Target, TusB from Buchnera aphidicola: MLHTLMKSPFKTDISFFINMLKISDDFLALQDGVLIALNNNVFLNKITFSEAKLYAIKEDVYARGIHKNVSRKFILINYSQFVKLTLKNKKQIIW

Starting binder, a nanobody (VHH): ELQLVESGGGLVQAGGSLTVSCAASGFTENNLFMGWSRQAPGKERELVAAIVLGRHIVYADTVKGRFTISRDNAKNTLYLQMNSLKPEDTAMYYCAALGILGPRPPAFMERYWGQGTQVTVSG

Structure prediction before any mutation:
């Protein structure tokens, strides 16, 4: 399953959704959701504990000026790779 | 019932042009994803073009500069205009879209495929 976050994790209650992440899942942050990938944020340990594959849209990270402060647990991807994730996963949940 | 119906496929000579379309019915309008993939005989299905978040356009390297994807939101119809067609473009062309399964967050979504439309370029 693909899990997608587009809203800031600091403006949306995402606690329930983080608990749904499984090792077999893909997670993608885009738009303001990329703030979840920041080092030393309150959500980082819990989301990485899931062992799901963690992705963030590179364009959205760069547009927010946070590239140098992104956790190494997140893989930065482009929109072509986002399309591939969408086609790979039959089911998706938007947090 | 959610349904994607492709049309406009056919036989065309190399160097020619063709437009295929995909009518989406039963889909709640969303801007997350609509796109085209293709499958030639004996090959895996490959991405051709997509529109993401209503504005980010993606093309495969093999079609960039020759194909144009567009969407008519009023008709909920996706188009692929194919110019400078080559024999290697011969394939079944499939439309894909995300369908929303619920009215509210969490938005559960499923990826849907159409049945495809055949494009055959000179042979």
């Amino acid at each position: 399953m693909l899990h997608t976050l587009m809203k800031s994790p600091f403006k949306t209650d995402i606690s329930f959704f983080i608990n749904m992440l499984k090792i077999s899942d893909d997670f993608l942050a885009l738009q303001d959701g990329v703030l979840i990938a920041l080092n030393n944020n309150v959500f980082l340990n819990k989301i990485t504990f899931s062992e799901a594959k963690l992705y963030a849209i590179k364009e959205d990270v760069y547009a927010r000026g946070i590239h140098k402060n992104v956790s190494r647990k997140f893989i930065l991807i482009n929109y072509s790779q986002f399309v591939k994730l969408t086609l790979k996963n039959k089911k998706q949940i938007i947090w | 019932e959610l349904q994607l119906v492709e049309s406009g496929g056919g036989l065309v000579q190399a160097g020619g042009s063709l437009t295929v379309s995909c009518a989406a019915s039963g889909f709640t309008e969303n801007n997350l994803f609509m796109g085209w993939s293709r499958q030639a005989p004996g090959k895996e299905r490959e991405l051709v073009a997509a529109i993401v978040l209503g504005r980010h356009i993606v093309y495969a390297d093999t079609v960039k500069g020759r194909f144009t994807i567009s969407r008519d939101n009023a008709k909920n119809t996706l188009y692929l205009q194919m110019n400078s067609l080559k024999p290697e473009d011969t394939a079944m062309y499939y439309c894909a879209a995300l369908g929303i399964l619920g009215p509210r967050p969490p938005a559960f979504m499923e990826r849907y495929w159409g049945q495809g439309t055949q494009v055959t370029v000179s042979g």

The site on TusB combines a helix and a strand. The helix presents Tyr79, Val83, Thr86 and Leu87 to the nanobody's binding loops (CDRs) and nearby framework. The strand offers the backbones of Gln92 and Ile94 for hydrogen bonding with CDR3, and the target stretch around Lys90 links the two elements.

All structures are computed rather than measured, and every outcome is a prediction drawn from the modeled interface. Mutations are always in the binder, and each trial is compared with the reference, the best design so far. Numbering is sequential along each chain and follows no antibody scheme.

## Trial 1: positions 50 and 111

Alanine 50 to glycine, with arginine 111 to alanine, gives a large predicted loss. Glycine lacks the methyl group that rested on target Val83. In CDR3, Ala111 keeps a backbone hydrogen bond with target Lys90, but gives up arginine's bond to the target Leu87 backbone and its packing against both residues. Either truncation could be responsible.

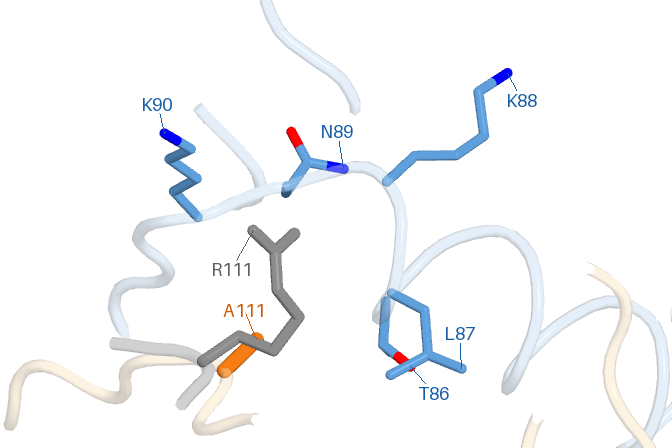
Arginine 111 to alanine beside target Leu87 and Lys90, with the old side chain gray, the new one orange and target residues blue. In every panel, a dashed line is a polar contact in that particular model; only those that persist from model to model count as bonds in the text.

## Trial 2: positions 53, 58, 98 and 111

Leucine 53 to valine, valine 58 to lysine, leucine 98 to asparagine and arginine 111 to threonine together rank far worse. Binder Lys58 only grazes target Tyr79 and Ser80, and Asn98 makes little contact with target Thr86. Position 53 shifts from target Leu30 to Tyr79, while Thr111 finds new hydrogen bonds to the target backbone. Poorer packing by the polar replacements at 58 and 98 may contribute to the loss.

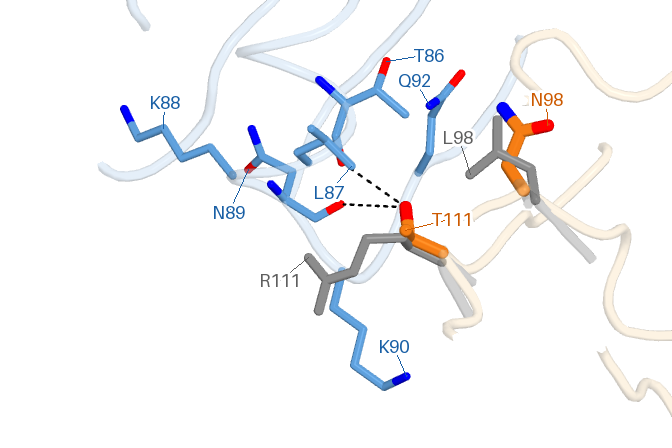
Arginine 111 to threonine and leucine 98 to asparagine, near target Thr86, Leu87 and Lys90.

## Trial 3: positions 50, 53, 107 and 111

This variant combines alanine 50 to valine, leucine 53 to isoleucine, alanine 107 to tyrosine and arginine 111 to serine. The predicted effect is strongly negative. The original residues meet target Val83, Leu30, Ile94 and Leu87, respectively, so much of the site is affected at once. The variant cannot be placed reliably on TusB, leaving no new contacts to interpret.

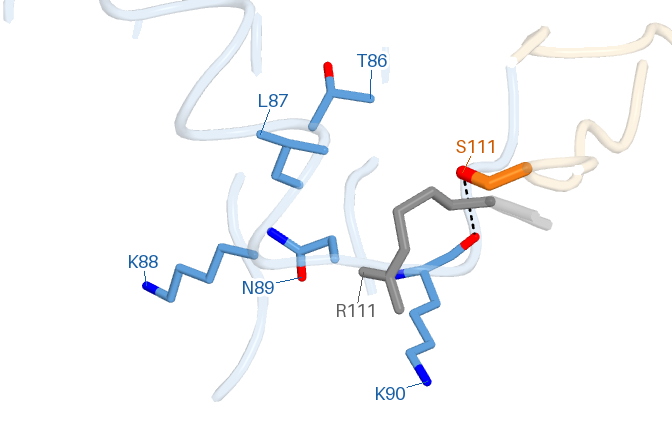
Arginine 111 to serine, with target Thr86 through Lys90.

## Trial 4: positions 56, 58, 106 and 111

With histidine 56 to methionine, valine 58 to glutamine, proline 106 to tryptophan and arginine 111 to aspartate, the design underperforms badly in silico. In the reference, binder His56 and Val58 lie against target Tyr79, and Pro106 meets target Phe17 and Ile93. The mutations alter both patches and reverse the charge at 111, but the modeled complex is too uncertain to show which change matters.

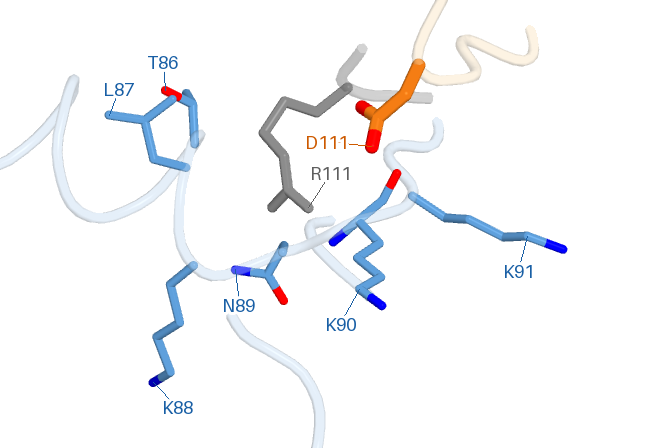
Arginine 111 to aspartate, with target Thr86 through Lys91.

## Trial 5: positions 33, 58, 98 and 111

Phenylalanine 33 to asparagine, valine 58 to lysine, leucine 98 to serine and arginine 111 to isoleucine produce a large predicted loss. Binder Phe33, Val58 and Leu98 cover the target helix from Tyr79 to Leu87 in the reference. Making them all polar plausibly strips away that hydrophobic cover, although no dependable binding geometry emerges to confirm it.

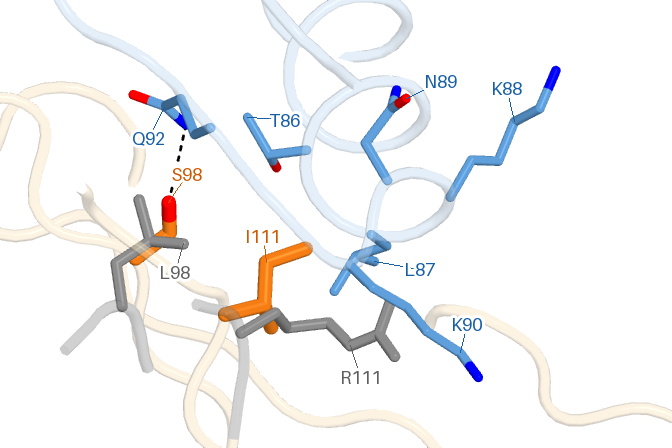
Arginine 111 to isoleucine and leucine 98 to serine, near target Thr86, Leu87 and Gln92.

## Trial 6: position 108

Phenylalanine 108 to proline ranks better and becomes the reference. The phenyl ring leaned on target Ile93, whereas proline only brushes target Gln92 and Ile93. Meanwhile, binder Leu98 and Met109 both gain packing against target Gln92. Because proline restricts the backbone, the benefit may come from shaping CDR3 so that other residues sit better along the strand.

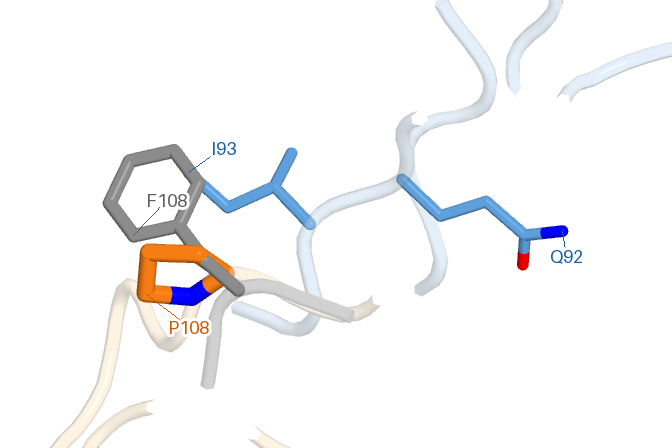
Phenylalanine 108 to proline, beside target Gln92 and Ile93.

## Trial 7: positions 31 and 99

Asparagine 31 to isoleucine and glycine 99 to glutamine yield a predicted gain, and both are carried forward. Neither position holds a steady contact with TusB before or after. Elsewhere, binder Ile100 now reaches target Ile94, Leu47 reaches target Lys84, and Leu53 trades target Leu30 for Gln31. Binder His56 loses its hydrogen bond to target Tyr79, and Leu98 its packing with target Gln92. The effect seems indirect, perhaps through loop shape, and cannot be assigned to either mutation.

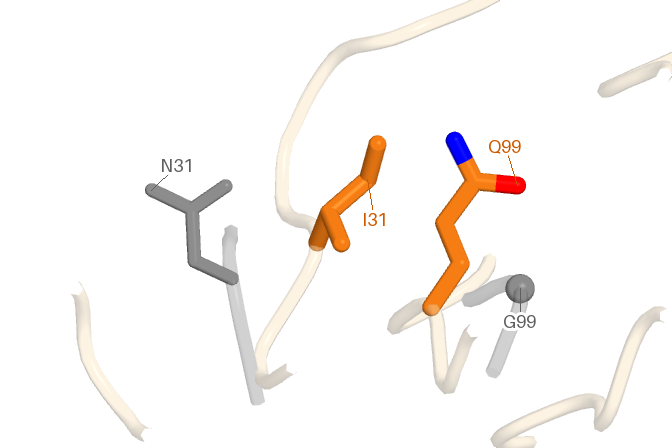
Asparagine 31 to isoleucine and glycine 99 to glutamine, with no target residue close enough to draw.

## Trial 8: position 109

Changing methionine 109 to phenylalanine has a strongly negative predicted effect. Both residues contact target Thr4, Gln92 and Ile94 and form the backbone hydrogen bond with Gln92. Nearby, binder Arg111 loses packing against target Asn89 and Lys90 but gains a bond to the target Thr86 backbone. These contacts do not readily explain so large a loss. A rigid ring may fit the strand surface less well than a flexible chain.

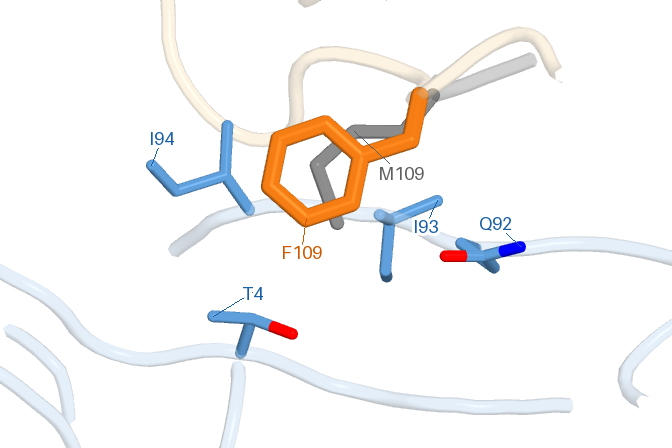
Methionine 109 to phenylalanine, among target Thr4, Gln92, Ile93 and Ile94.

## Trial 9: positions 106 and 111

Proline 106 to threonine, paired with arginine 111 to glutamine, ranks far worse. Binder Thr106 keeps target Phe17 and adds a backbone bond with target Ile94, but loses target Met20, while its neighbor Pro105 comes away from target Trp95. Binder Gln111 still rests on target Leu87 and bonds to the Asn89 backbone instead of Leu87's. Thinner hydrophobic contact around 106 is a possible cause, though neither mutation is tested alone.

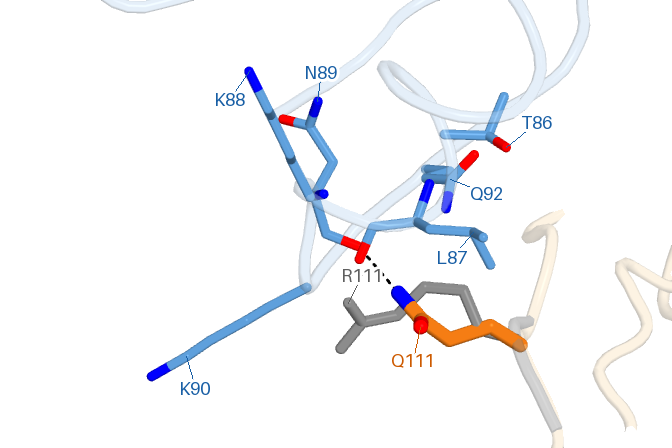
Arginine 111 to glutamine, near target Leu87, Asn89 and Lys90.

## Trial 10: positions 50, 53, 98 and 107

The mutations are alanine 50 to leucine, leucine 53 to arginine, leucine 98 to tyrosine and alanine 107 to tyrosine, and the predicted loss is large. Binder Leu50 loses the contact alanine had with target Val83, and Arg53 leaves target Gln31 and Tyr79 for Met6. Binder Phe33 also moves, from target Val83 and Leu87 to Met6 and Leu30. The new tyrosines add a hydrogen bond to target Thr86 and packing with target Ile94, yet the combined bulk appears to displace the binder from the helix.

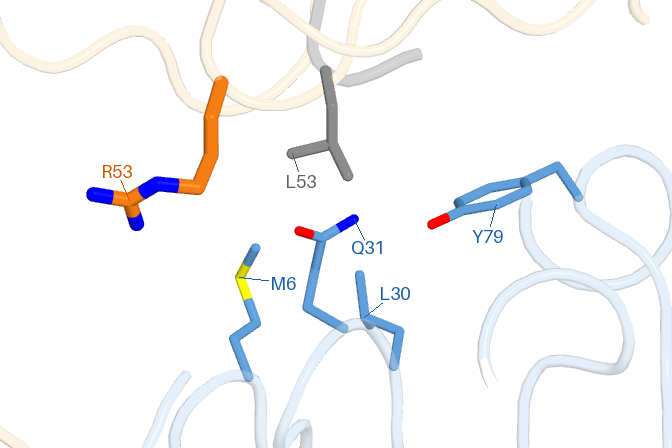
Leucine 53 to arginine, with target Met6, Leu30, Gln31 and Tyr79.

## Trial 11: positions 107 and 111

Alanine 107 to leucine with arginine 111 to serine underperforms by a wide margin in silico. Binder Leu107 simply retains the backbone bond with target Ile94. Binder Ser111 has no lasting contact where arginine met target Leu87, Asn89 and Lys90, and Met109 loses target Thr4. The contacts point toward position 111, though a cost from the leucine cannot be excluded.

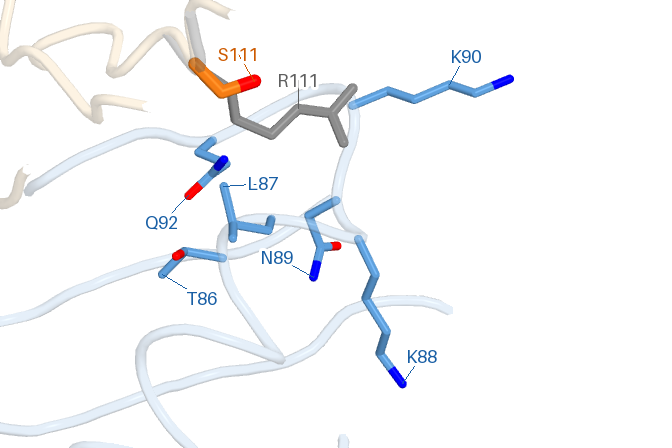
Arginine 111 to serine, near target Leu87, Asn89, Lys90 and Gln92.

## Trial 12: position 109

Methionine 109 to alanine ranks worse. The backbone bond with target Gln92 survives, as does packing with target Gln92 and Ile94, but the short side chain no longer reaches target Thr4. Contacts gained by other binder residues do not compensate. Together with the phenylalanine result, this suggests that the position needs both reach and flexibility.

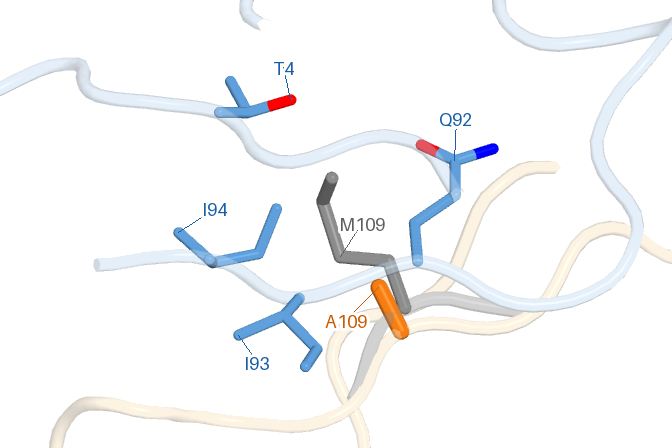
Methionine 109 to alanine, among target Thr4, Gln92, Ile93 and Ile94.

## Trial 13: position 106

Proline 106 to leucine leaves the ranking about the same, so the reference keeps proline. Leucine holds on to target Phe17 and Met20, extends to Ile93 and Trp95, and adds a backbone bond with Ile94. However, binder Pro105 loses target Trp95, and binder Arg104 comes near the like charge of target Lys7. These changes may roughly cancel.

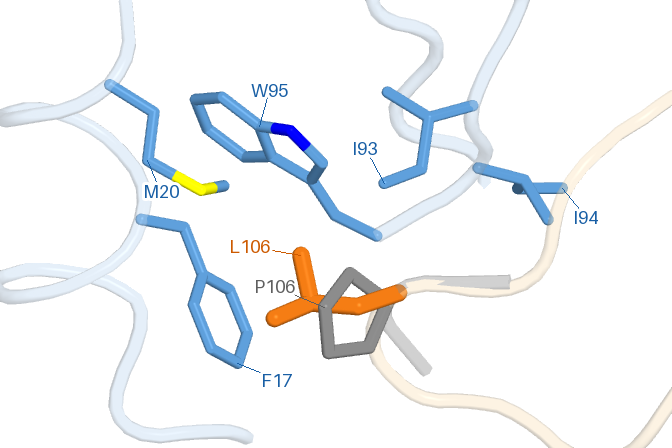
Proline 106 to leucine, with target Phe17, Met20, Ile93, Ile94 and Trp95.

## Trial 14: position 111

For arginine 111 to lysine, the predicted effect is neutral, and the reference stands. Lysine preserves the packing and the hydrogen bond at target Leu87. It also bonds to the target Asn89 backbone, while giving up packing there and at Lys90. One long, positively charged side chain seems able to substitute for the other.

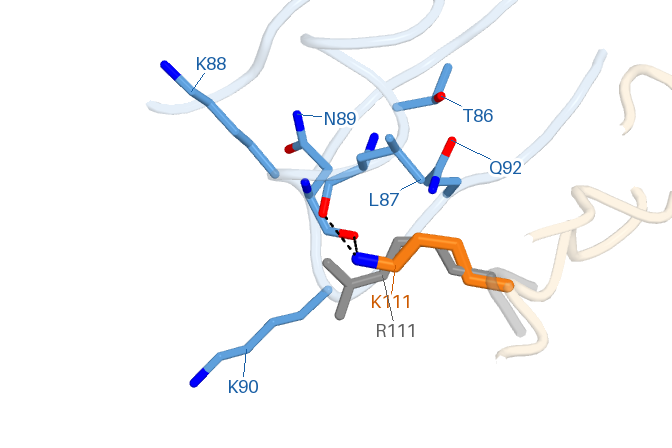
Arginine 111 to lysine, beside target Leu87, Asn89 and Lys90.

## Trial 15: position 55

Arginine 55 to lysine ranks about level with the reference and is not kept. This CDR2 arginine has no stable partner on TusB in the reference, and lysine only skims target Gln31. Little change is consistent with a swap that preserves charge at the rim of the interface.

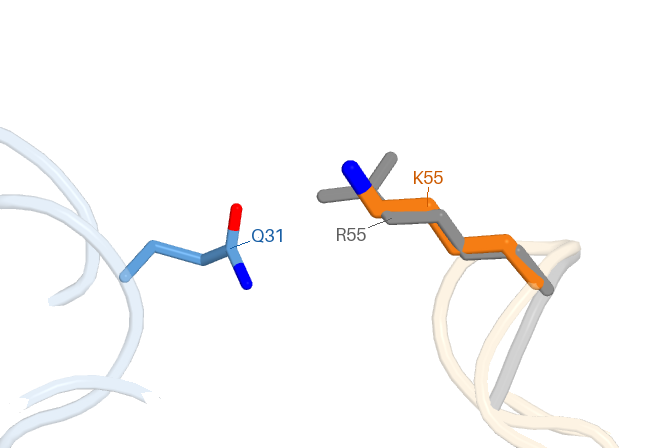
Arginine 55 to lysine, near target Gln31.

## Trial 16: positions 33, 52, 58 and 111

Phenylalanine 33 to tryptophan, valine 52 to isoleucine, valine 58 to alanine and arginine 111 to valine together outperform the reference in silico, and all are adopted. Binder Trp33 stays on target Val83 and Leu87 and forms a hydrogen bond to Thr86, which a phenyl ring cannot do. It no longer meets target Phe82, but binder Leu32 now does. The longer Ile52 adds target Val83 to its contacts with Tyr79 and Phe82.

The other two side chains shrink: Ala58 keeps only target Ser80, and Val111 only target Leu87. A closer fit to the helix at 33 and 52 is a reasonable inference, but no mutation is isolated. In this combination, at least, the charge and hydrogen bond of binder Arg111 are dispensable.

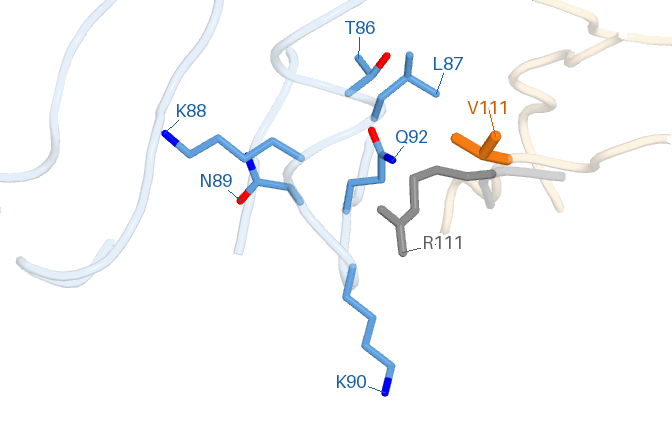
Arginine 111 to valine, with target Thr86 through Lys90 and Gln92.

## Trial 17: position 107

Alanine 107 to phenylalanine brings no clear predicted gain or loss, and alanine stays. The backbone bond with target Ile94 persists, and the ring now lies against that residue. Binder Pro106 gains target Ile93 as Pro105 loses target Trp95. Position 107 appears to contribute mainly through its backbone.

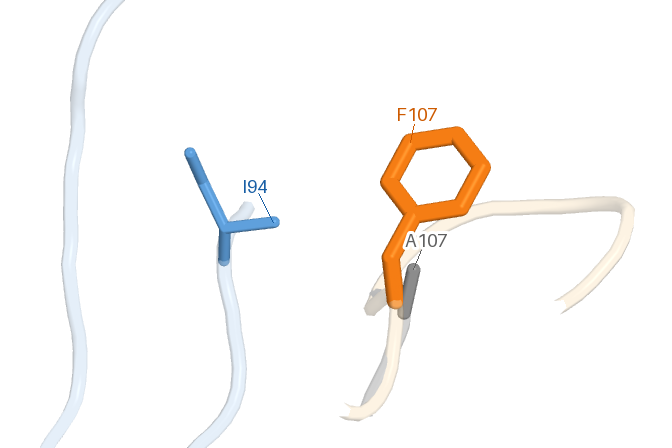
Alanine 107 to phenylalanine, beside target Ile94.

## Final design

The best design is the variant from trial 16, which ranks far better than the start and has a confidently predicted interface. It carries Pro108 from trial 6, Ile31 and Gln99 from trial 7, and Trp33, Ile52, Ala58 and Val111 from trial 16.

Final sequence: ELQLVESGGGLVQAGGSLTVSCAASGFTENILWMGWSRQAPGKERELVAAIILGRHIAYADTVKGRFTISRDNAKNTLYLQMNSLKPEDTAMYYCAALQILGPRPPAPMEVYWGQGTQVTVSG

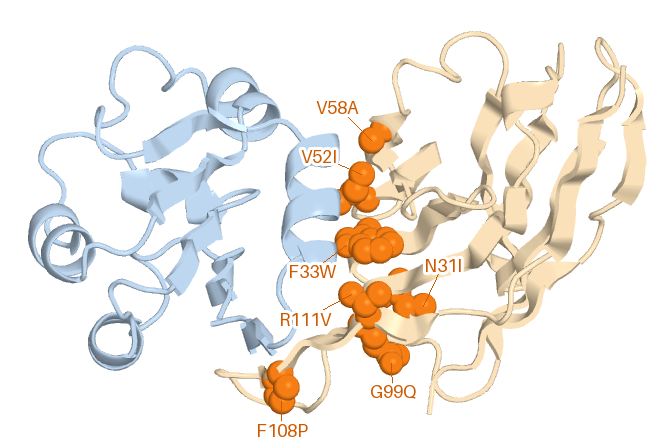
The whole final complex, with the target pale blue, the binder pale orange and side chains that differ from the start as orange spheres.

## What the predictions favor

On the target helix, the predictions favor close hydrophobic cover of Tyr79, Phe82, Val83 and Leu87. The binder supplies it with an aromatic residue at 33, a branched aliphatic one at 52 and a small alanine at 50, supported by Leu32, Leu47, Leu53, His56 and Trp113. Target Thr86 receives a hydrogen bond from binder Trp33 and packing from Leu98. At binder position 111, arginine, lysine and valine all appear in well-ranked designs and all touch target Leu87, though the glutamine variant shows that this contact is no guarantee.

Along the target strand, the favored designs keep backbone hydrogen bonds from binder 107 to target Ile94 and from binder 109 to target Gln92. Single mutations support methionine at 109 and proline at 108. Position 106 accepts proline or leucine against target Phe17 and Met20, and 107 accepts alanine or phenylalanine.

The clearest substitutions to avoid are phenylalanine and, less severely, alanine at binder 109. Combined mutations give weaker grounds for avoiding polar replacements at 33, 58 and 98, glycine or larger side chains at 50, and residues at 111 that lose hold of target Leu87. Extra contacts alone do not reliably improve predicted binding, particularly when existing hydrophobic packing is given up to make them.